Designing a nanobody against a Vibrio aestuarianus DUF1330 protein

Our target is a DUF1330 domain-containing protein from Vibrio aestuarianus, and the sequence may represent just one domain of it.

Target sequence: MYEFLVGLEVSNDEVYSDYRSAMKPILKSFGGSFGFDFVVSEVLLSEVDDPINRVFTIRFPSQTAAEAFFSDSEYLKIKAQYFDASVSHTTIISSYEKAT

The site is largely helical, with strand and loop residues alongside, and offers both hydrophobic and polar side chains. Our binder is a nanobody of 118 residues.

Starting design: QVQLQESGGGLVQAGGSLRLSCAASGYTDSTLQYGWYRQAPGKEREFVAAITSEGSTDYADSVKGRFTISRDNAKNTVYLQMNSLKPEDTAVYYCAALDRRLYLSNYWGQGTQVTVSS

Predicted starting complex, target first:
Amino acid sequence: MYEFLVGLEVSNDEVYSDYRSAMKPILKSFGGSFGFDFVVSEVLLSEVDDPINRVFTIRFPSQTAAEAFFSDSEYLKIKAQYFDASVSHTTIISSYEKAT
Amino acid sequence: QVQLQESGGGLVQAGGSLRLSCAASGYTDSTLQYGWYRQAPGKEREFVAAITSEGSTDYADSVKGRFTISRDNAKNTVYLQMNSLKPEDTAVYYCAALDRRLYLSNYWGQGTQVTVSS
Repeated sequence: MYEFLVGLEVSNDEVYSDYRSAMKPILKSFGGSFGFDFVVSEVLLSEVDDPINRVFTIRFPSQTAAEAFFSDSEYLKIKAQYFDASVSHTTIISSYEKAT
Repeated sequence: QVQLQESGGGLVQAGGSLRLSCAASGYTDSTLQYGWYRQAPGKEREFVAAITSEGSTDYADSVKGRFTISRDNAKNTVYLQMNSLKPEDTAVYYCAALDRRLYLSNYWGQGTQVTVSS
């Protein structure tokens, strides 16, 4: 299983919620899922200057499945319309192989 | 690394037209997807238009039929033709580029001001 630990600065909660609703069926069709999903109350320490107010993990059966999802034409329409309009900064904190 | 520079903004009367340009430099190629976004003072950033590396386009409902996104891969440049402009179109317009290999990350331009007077 391949997993990403992601921090975001969400600037528009309503539009970001629309992103999650629209992308979830497509994510599932690639075998992907969320693991953890947190609203951040306070950042105590960060290696980056960009704000982080949301942290989640997103996982796939393999790195190849992740690459296919993030390149999918229907997903990219949803990302452009909702994610890119509602997220000011994206921090990929880590990516790694994860034992199932 | 991709760097984006918007141009073509300015002051125009309602019903007028403007053409925005976004020049991409650095690690550019024909695989980039581009988008235009806008933000008015005191409002949230909103989607305007996107164009895939294959040339497929998508538009916000508020601009359909008035705005056209296009790309010139030889020049690594993306355009937004804005016709029938309304005061509600007044905003800073931002260009974004997505390399499919960067997952959730985008490159952003610094923005260009469009002001539509009534």

Numbering runs sequentially along each chain, rather than following an antibody scheme. Every structure here is computed, and every effect on binding is a model's judgment of the interface, with nothing measured.

At the outset, the binder's CDR3 loop reaches target F4, V6, F70 and F83, along with K79 and D84, while its framework lies against the target around A80 and Q81. Each step makes substitutions in the best binder so far, which we call the working design, and is compared with it.

Step 1. We begin with D29->R and S30->G in CDR1, plus S53->D and S56->I in CDR2, and predicted binding is improved. None of these positions holds a steady target contact before or after. Elsewhere, binder L32 now meets target S71, and the backbone of binder L104 hydrogen-bonds to target K79, while binder Y103 leaves target E67. The effect may be indirect, and no single substitution can take the credit. All four enter the working design.

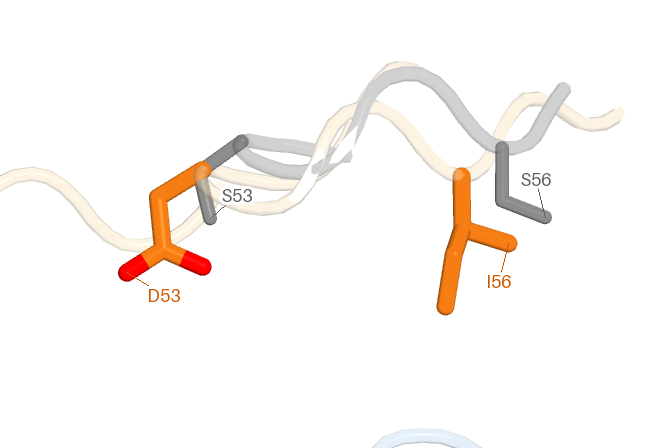
S56->I and S53->D, with old side chains gray and new ones orange; target residues, blue in these close-ups, are too distant to be drawn here. These views use one predicted model apiece and draw its polar contacts as dashes; the text follows the consensus of the predictions, so the two can differ.

Step 2. With D58->T in CDR2, the modelled interaction gets stronger. The aspartate lies against target K77, whereas threonine rests on target Q81, and binder L104 also reaches target T90. A neutral side chain with a methyl group may fit this spot better than a carboxylate, even with a lysine nearby. We carry T58 forward.

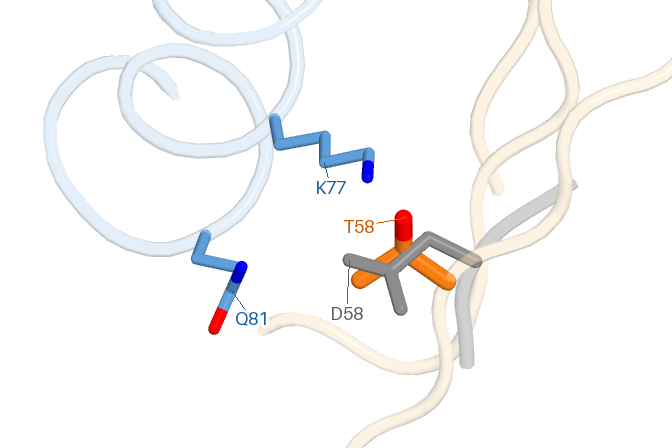
D58->T with target K77 and Q81.

Step 3. Next come A50->G and T58->P in CDR2, with L98->S and Y103->S in CDR3. Predicted affinity falls sharply, and the model cannot place the binder with confidence. The original residues touch target A80 (lightly), Q81, K79 and the F4/F70 pair, respectively. Losing so much nonpolar surface is a plausible cause, though we cannot divide the blame.

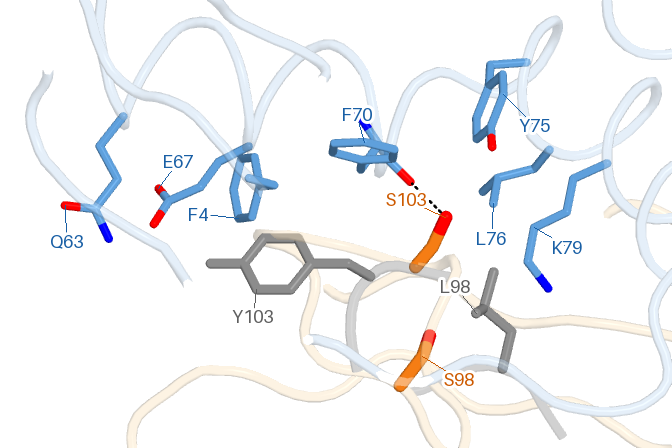
Y103->S and L98->S with target F4, F70 and K79.

Step 4. Four CDR3 substitutions, L98->A, Y103->S, L104->M and N106->T, make the modelled interaction much weaker. Alanine only grazes target K79. Serine trades packing against target F4 and F70 for hydrogen bonds to K79 and the F70 backbone, and methionine gains target I92 but loses F83 and T90. Threonine bonds to target K79 and D84. The new polar contacts apparently cannot repay the lost hydrophobic ones.

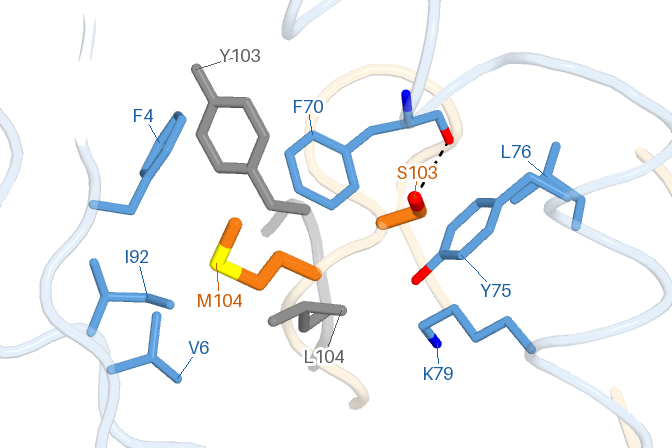
L104->M and Y103->S with target F4, V6, F70 and K79.

Step 5. R29->G in CDR1 leaves predicted binding essentially unchanged. Neither residue engages the target steadily, which suggests the arginine is dispensable. Binder W108 gains target D84 and binder L104 loses target T90, with no clear net effect. The working design keeps R29.

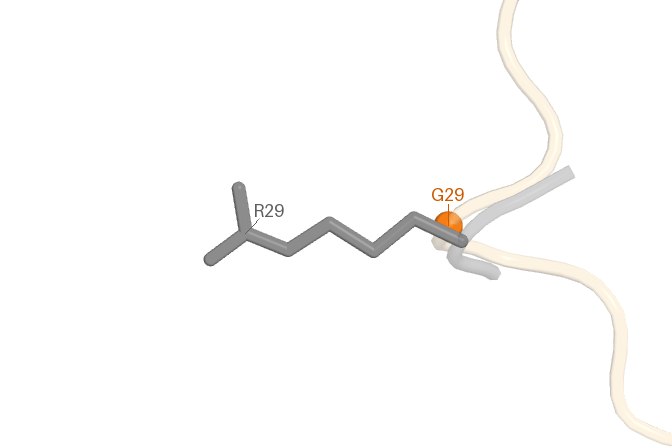
R29->G, with no target residue near enough to draw.

Step 6. With L104->N in CDR3, the nanobody is predicted to bind far more weakly. Leucine nestles among target V6, F70, F83 and T90, and its backbone bonds to K79; asparagine retains only F83. The two side chains are similar in size, so the likely problem is a polar amide in an oily pocket.

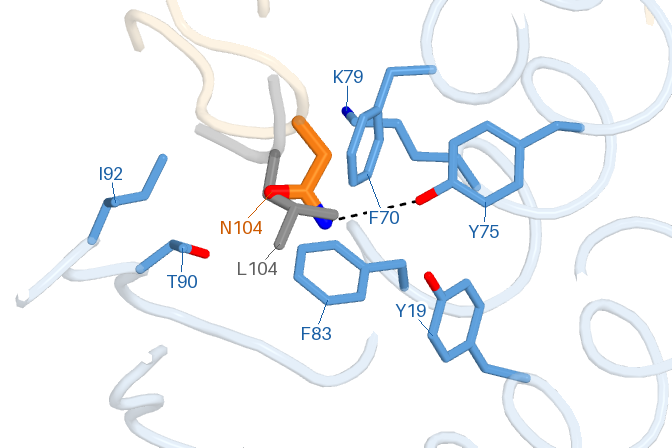
L104->N with target F70, K79, F83 and T90.

Step 7. The combination Q33->D, I56->E, L98->E and Y103->H is predicted to be very harmful, and no reliable pose emerges. In the working design, Q33 of CDR1 bonds to the backbone of target L76, I56 brushes target K77, and L98 and Y103 supply packing. Three new negative charges and a more polar ring probably suit these surfaces poorly.

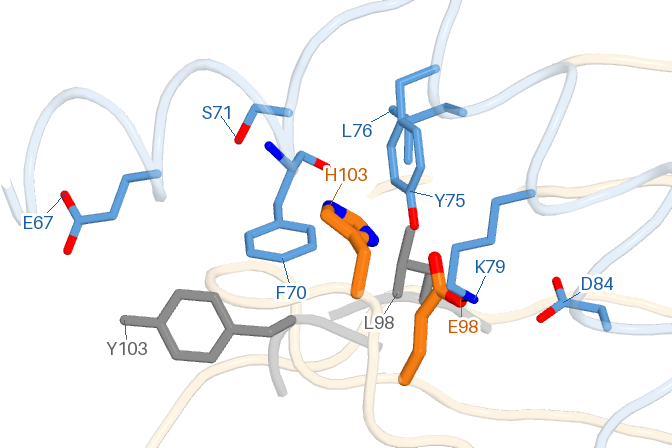
Y103->H and L98->E with target F70, L76 and K79.

Step 8. Y103->D alone greatly reduces predicted binding, again leaving the pose uncertain. Tyrosine lies against the rings of target F4 and F70. Aspartate would put a short, charged group beside those rings and near target E67, presumably costing both packing and hydration.

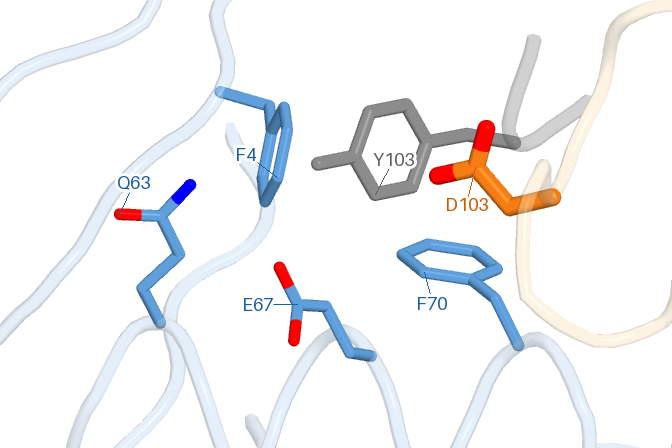
Y103->D with target F4, E67 and F70.

Step 9. After L32->I in CDR1, predicted affinity falls steeply. Leucine touches target S71 and L76, but isoleucine reaches only S71. Binder Q33, Y37 and R45 also lose their hydrogen bonds to the target backbone at L76, A80 and D84. The residues are isomers, so shape seems to matter: branching closer to the backbone may disturb how the binder sits.

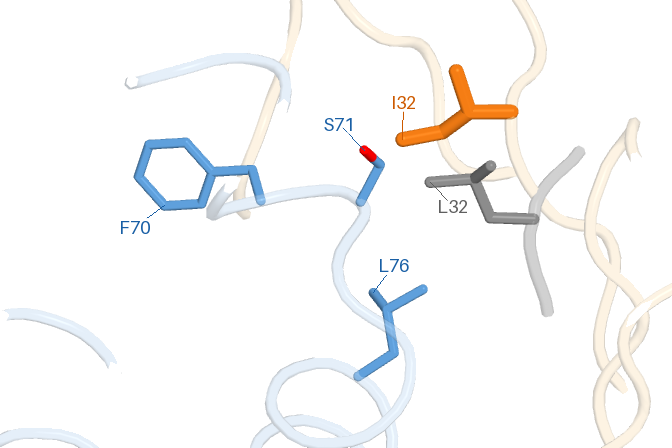
L32->I with target F70, S71 and L76.

Step 10. Y103->I in CDR3 is predicted to be harmless, though no real gain. Isoleucine keeps target F4 and F70 and adds I92, while the backbone bond from binder L104 moves from target K79 to T90. Set beside step 8, this suggests that the position needs hydrophobic bulk and can do without a ring. The working design retains Y103.

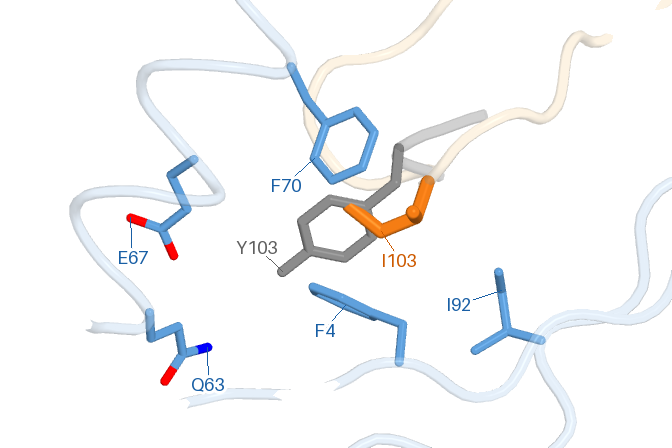
Y103->I with target F4, F70 and I92.

Step 11. The modelled interaction gets much weaker with N106->G in CDR3. Asparagine hydrogen-bonds to target D84, whereas glycine makes no lasting contact. Binder L104 also loses target K79 and T90, and binder Y37 its packing against target A80. The amide may steady the loop, which glycine would leave more flexible.

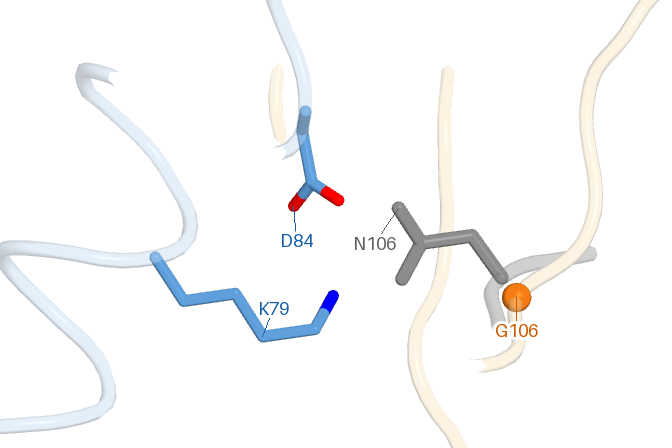
N106->G with target K79 and D84.

Step 12. Now we take Q33->K, L98->F, Y103->F and L104->N together, and predicted binding is greatly reduced, with no trustworthy pose. The replaced residues touch target L76, K79 and the hydrophobic pocket. L104->N is damaging alone in step 6 and could be enough here, so we learn little about the other three.

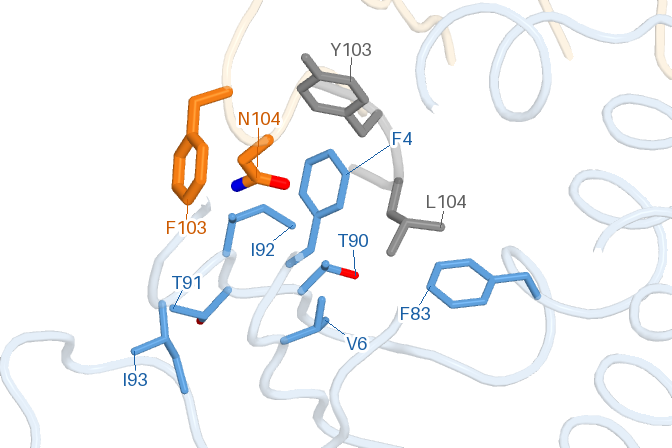
Y103->F and L104->N, with the variant laid onto the earlier design's pose, beside target F4, V6, F83 and I92.

Step 13. For L32->D in CDR1, predicted affinity drops a long way. Aspartate stays against target L76 but loses S71, the reverse of isoleucine in step 9. Charge beside a leucine is probably unfavorable, and both results fit a need for L32's particular shape and reach.

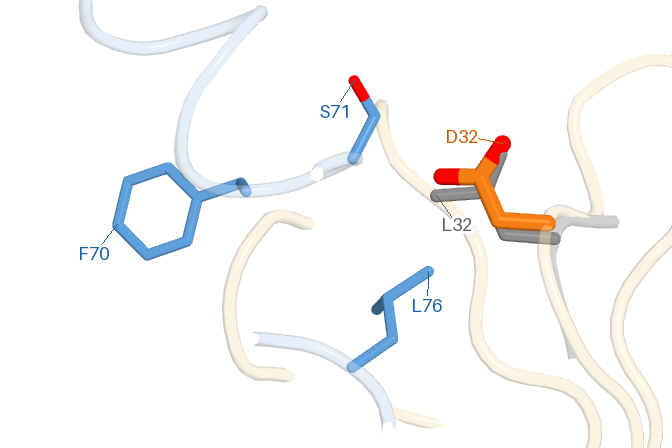
L32->D with target F70, S71 and L76.

Step 14. R29->G, T31->I, I56->R and T58->S give a design predicted to bind much more weakly, in a shifted pose. Positions 29, 31 and 56 make no steady contact, and serine meets target S73 where threonine meets Q81. Binder Q33 slides from target L76 to S71. The displacement may explain the loss, but we cannot assign it to one substitution.

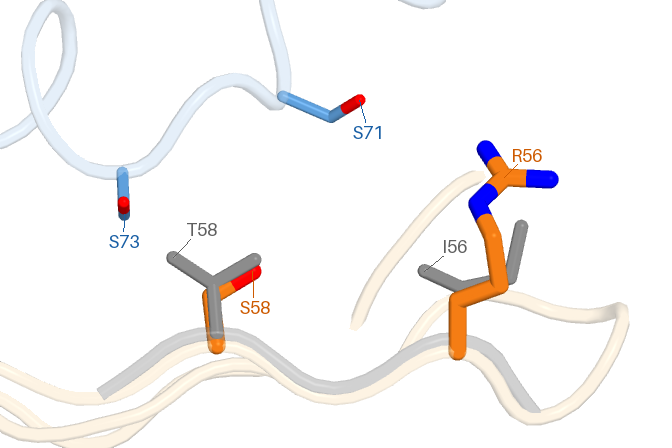
T58->S and I56->R, with the old binder laid onto the new pose, beside target S71 and S73.

Step 15. N106->R in CDR3 is predicted to be strongly harmful. Where asparagine bonds to target D84, arginine forms a salt bridge and bonds to the backbone of target D84 and V87. However, binder L104 loses its bond to target K79, and binder Y37 its packing against target A80, just as with glycine. Asparagine's compact fit may preserve neighboring contacts that matter more than a salt bridge.

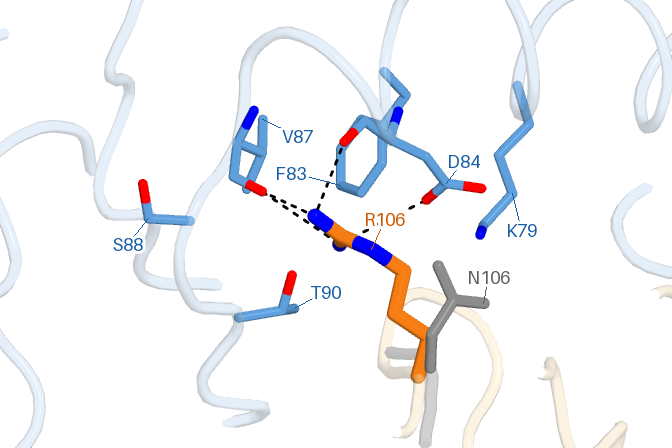
N106->R with target K79, D84 and V87.

Step 16. With L98->W in CDR3, the modelled interaction weakens greatly and the binder shifts. Leucine lies along target K79, while tryptophan merely skims target L76. Binder L32, Q33 and L104 each lose a contact too. The large ring is probably more than this space can hold.

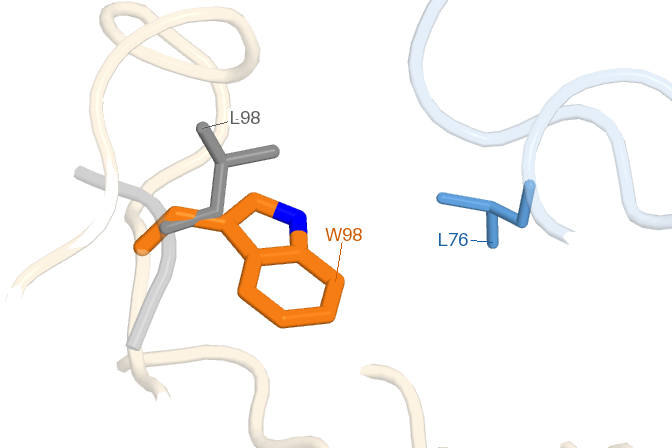
L98->W, with the old binder laid onto the new pose, beside target L76.

Step 17. Predicted binding is much reduced by L32->F, I56->A, L104->W and N106->R. Tryptophan keeps leucine's partners and adds target F4, I58 and I92. But phenylalanine loses target S71, alanine touches nothing steadily, and arginine, though paired with target D84, sits near the like charge of K79. Since N106->R is harmful alone, the value of tryptophan remains open.

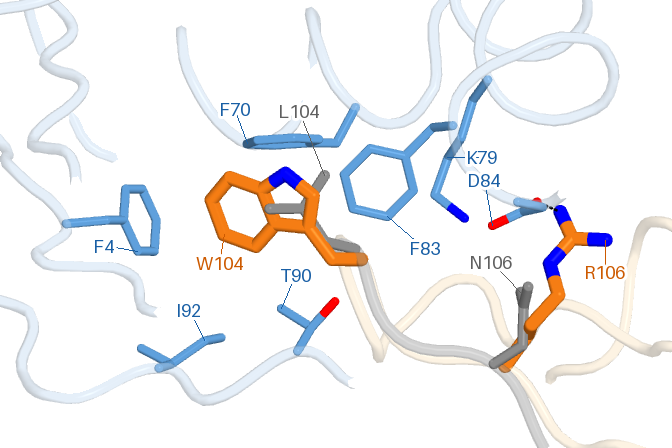
L104->W and N106->R with target F70, K79, F83 and D84.

Step 18. With L32->V, I56->V, T58->D and Y103->F, predicted affinity falls substantially. Phenylalanine preserves the contacts with target F4 and F70, but V32 scarcely reaches target L76, V56 has no steady partner, and D58 returns from target Q81 to K77. Given steps 2, 9 and 13, positions 32 and 58 are the likelier causes.

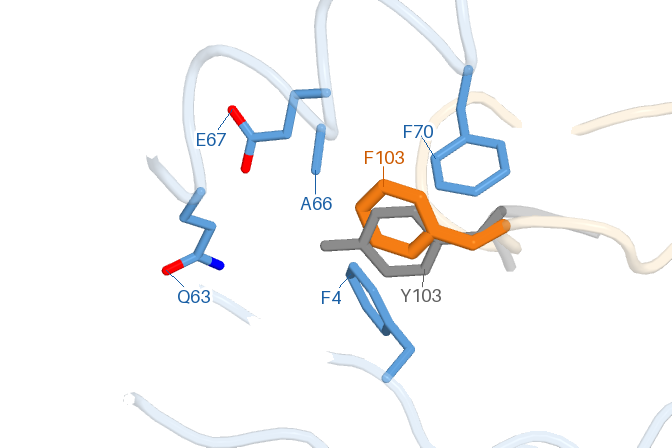
Y103->F with target F4, E67 and F70.

Step 19. T31->I in CDR1 gives a nanobody predicted to bind more tightly. Neither side chain holds a steady target contact, and the only other change is that binder L104 loses target T90, so the contacts do not explain the gain. This substitution also appears in step 14, where its companions may mask it. I31 joins the working design.

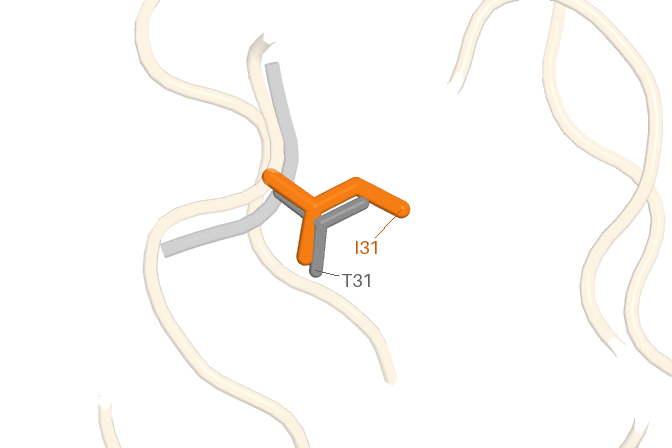
T31->I, with no target residue close enough to show.

That makes step 19 our best design. It carries D29->R, S30->G, T31->I, S53->D, S56->I and D58->T, has a confidently modelled interface, and is predicted to bind far more tightly than the start.

Final design: QVQLQESGGGLVQAGGSLRLSCAASGYTRGILQYGWYRQAPGKEREFVAAITDEGITTYADSVKGRFTISRDNAKNTVYLQMNSLKPEDTAVYYCAALDRRLYLSNYWGQGTQVTVSS

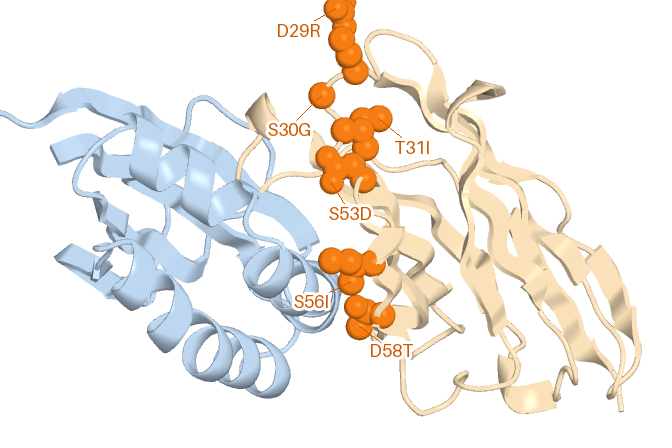
The final complex, with the target pale blue, the binder pale orange and side chains that differ from the start as orange spheres.

So what does this target want? The predictions favor a hydrophobic pair in CDR3: leucine at binder 104 against target V6, F70 and F83, and tyrosine or isoleucine at 103 against target F4 and F70. Beside them, they favor leucine at 98 along target K79 and asparagine at 106, bonding to target K79 and D84.

Around that core, they favor leucine at binder 32, near target S71, and threonine at 58, against target Q81. Binder Q33 holds target L76, and framework Y37 and F47 cover target A80, although none of the three is tested alone. Isoleucine at 31 is predicted to help without steadily touching the target.

The predictions argue against aspartate at binder 103 or asparagine at 104, against reshaping or charging 32, and against tryptophan at 98 or glycine or arginine at 106. They favor preserving the fit of this core, with room for improvement in the CDR1 and CDR2 positions around it.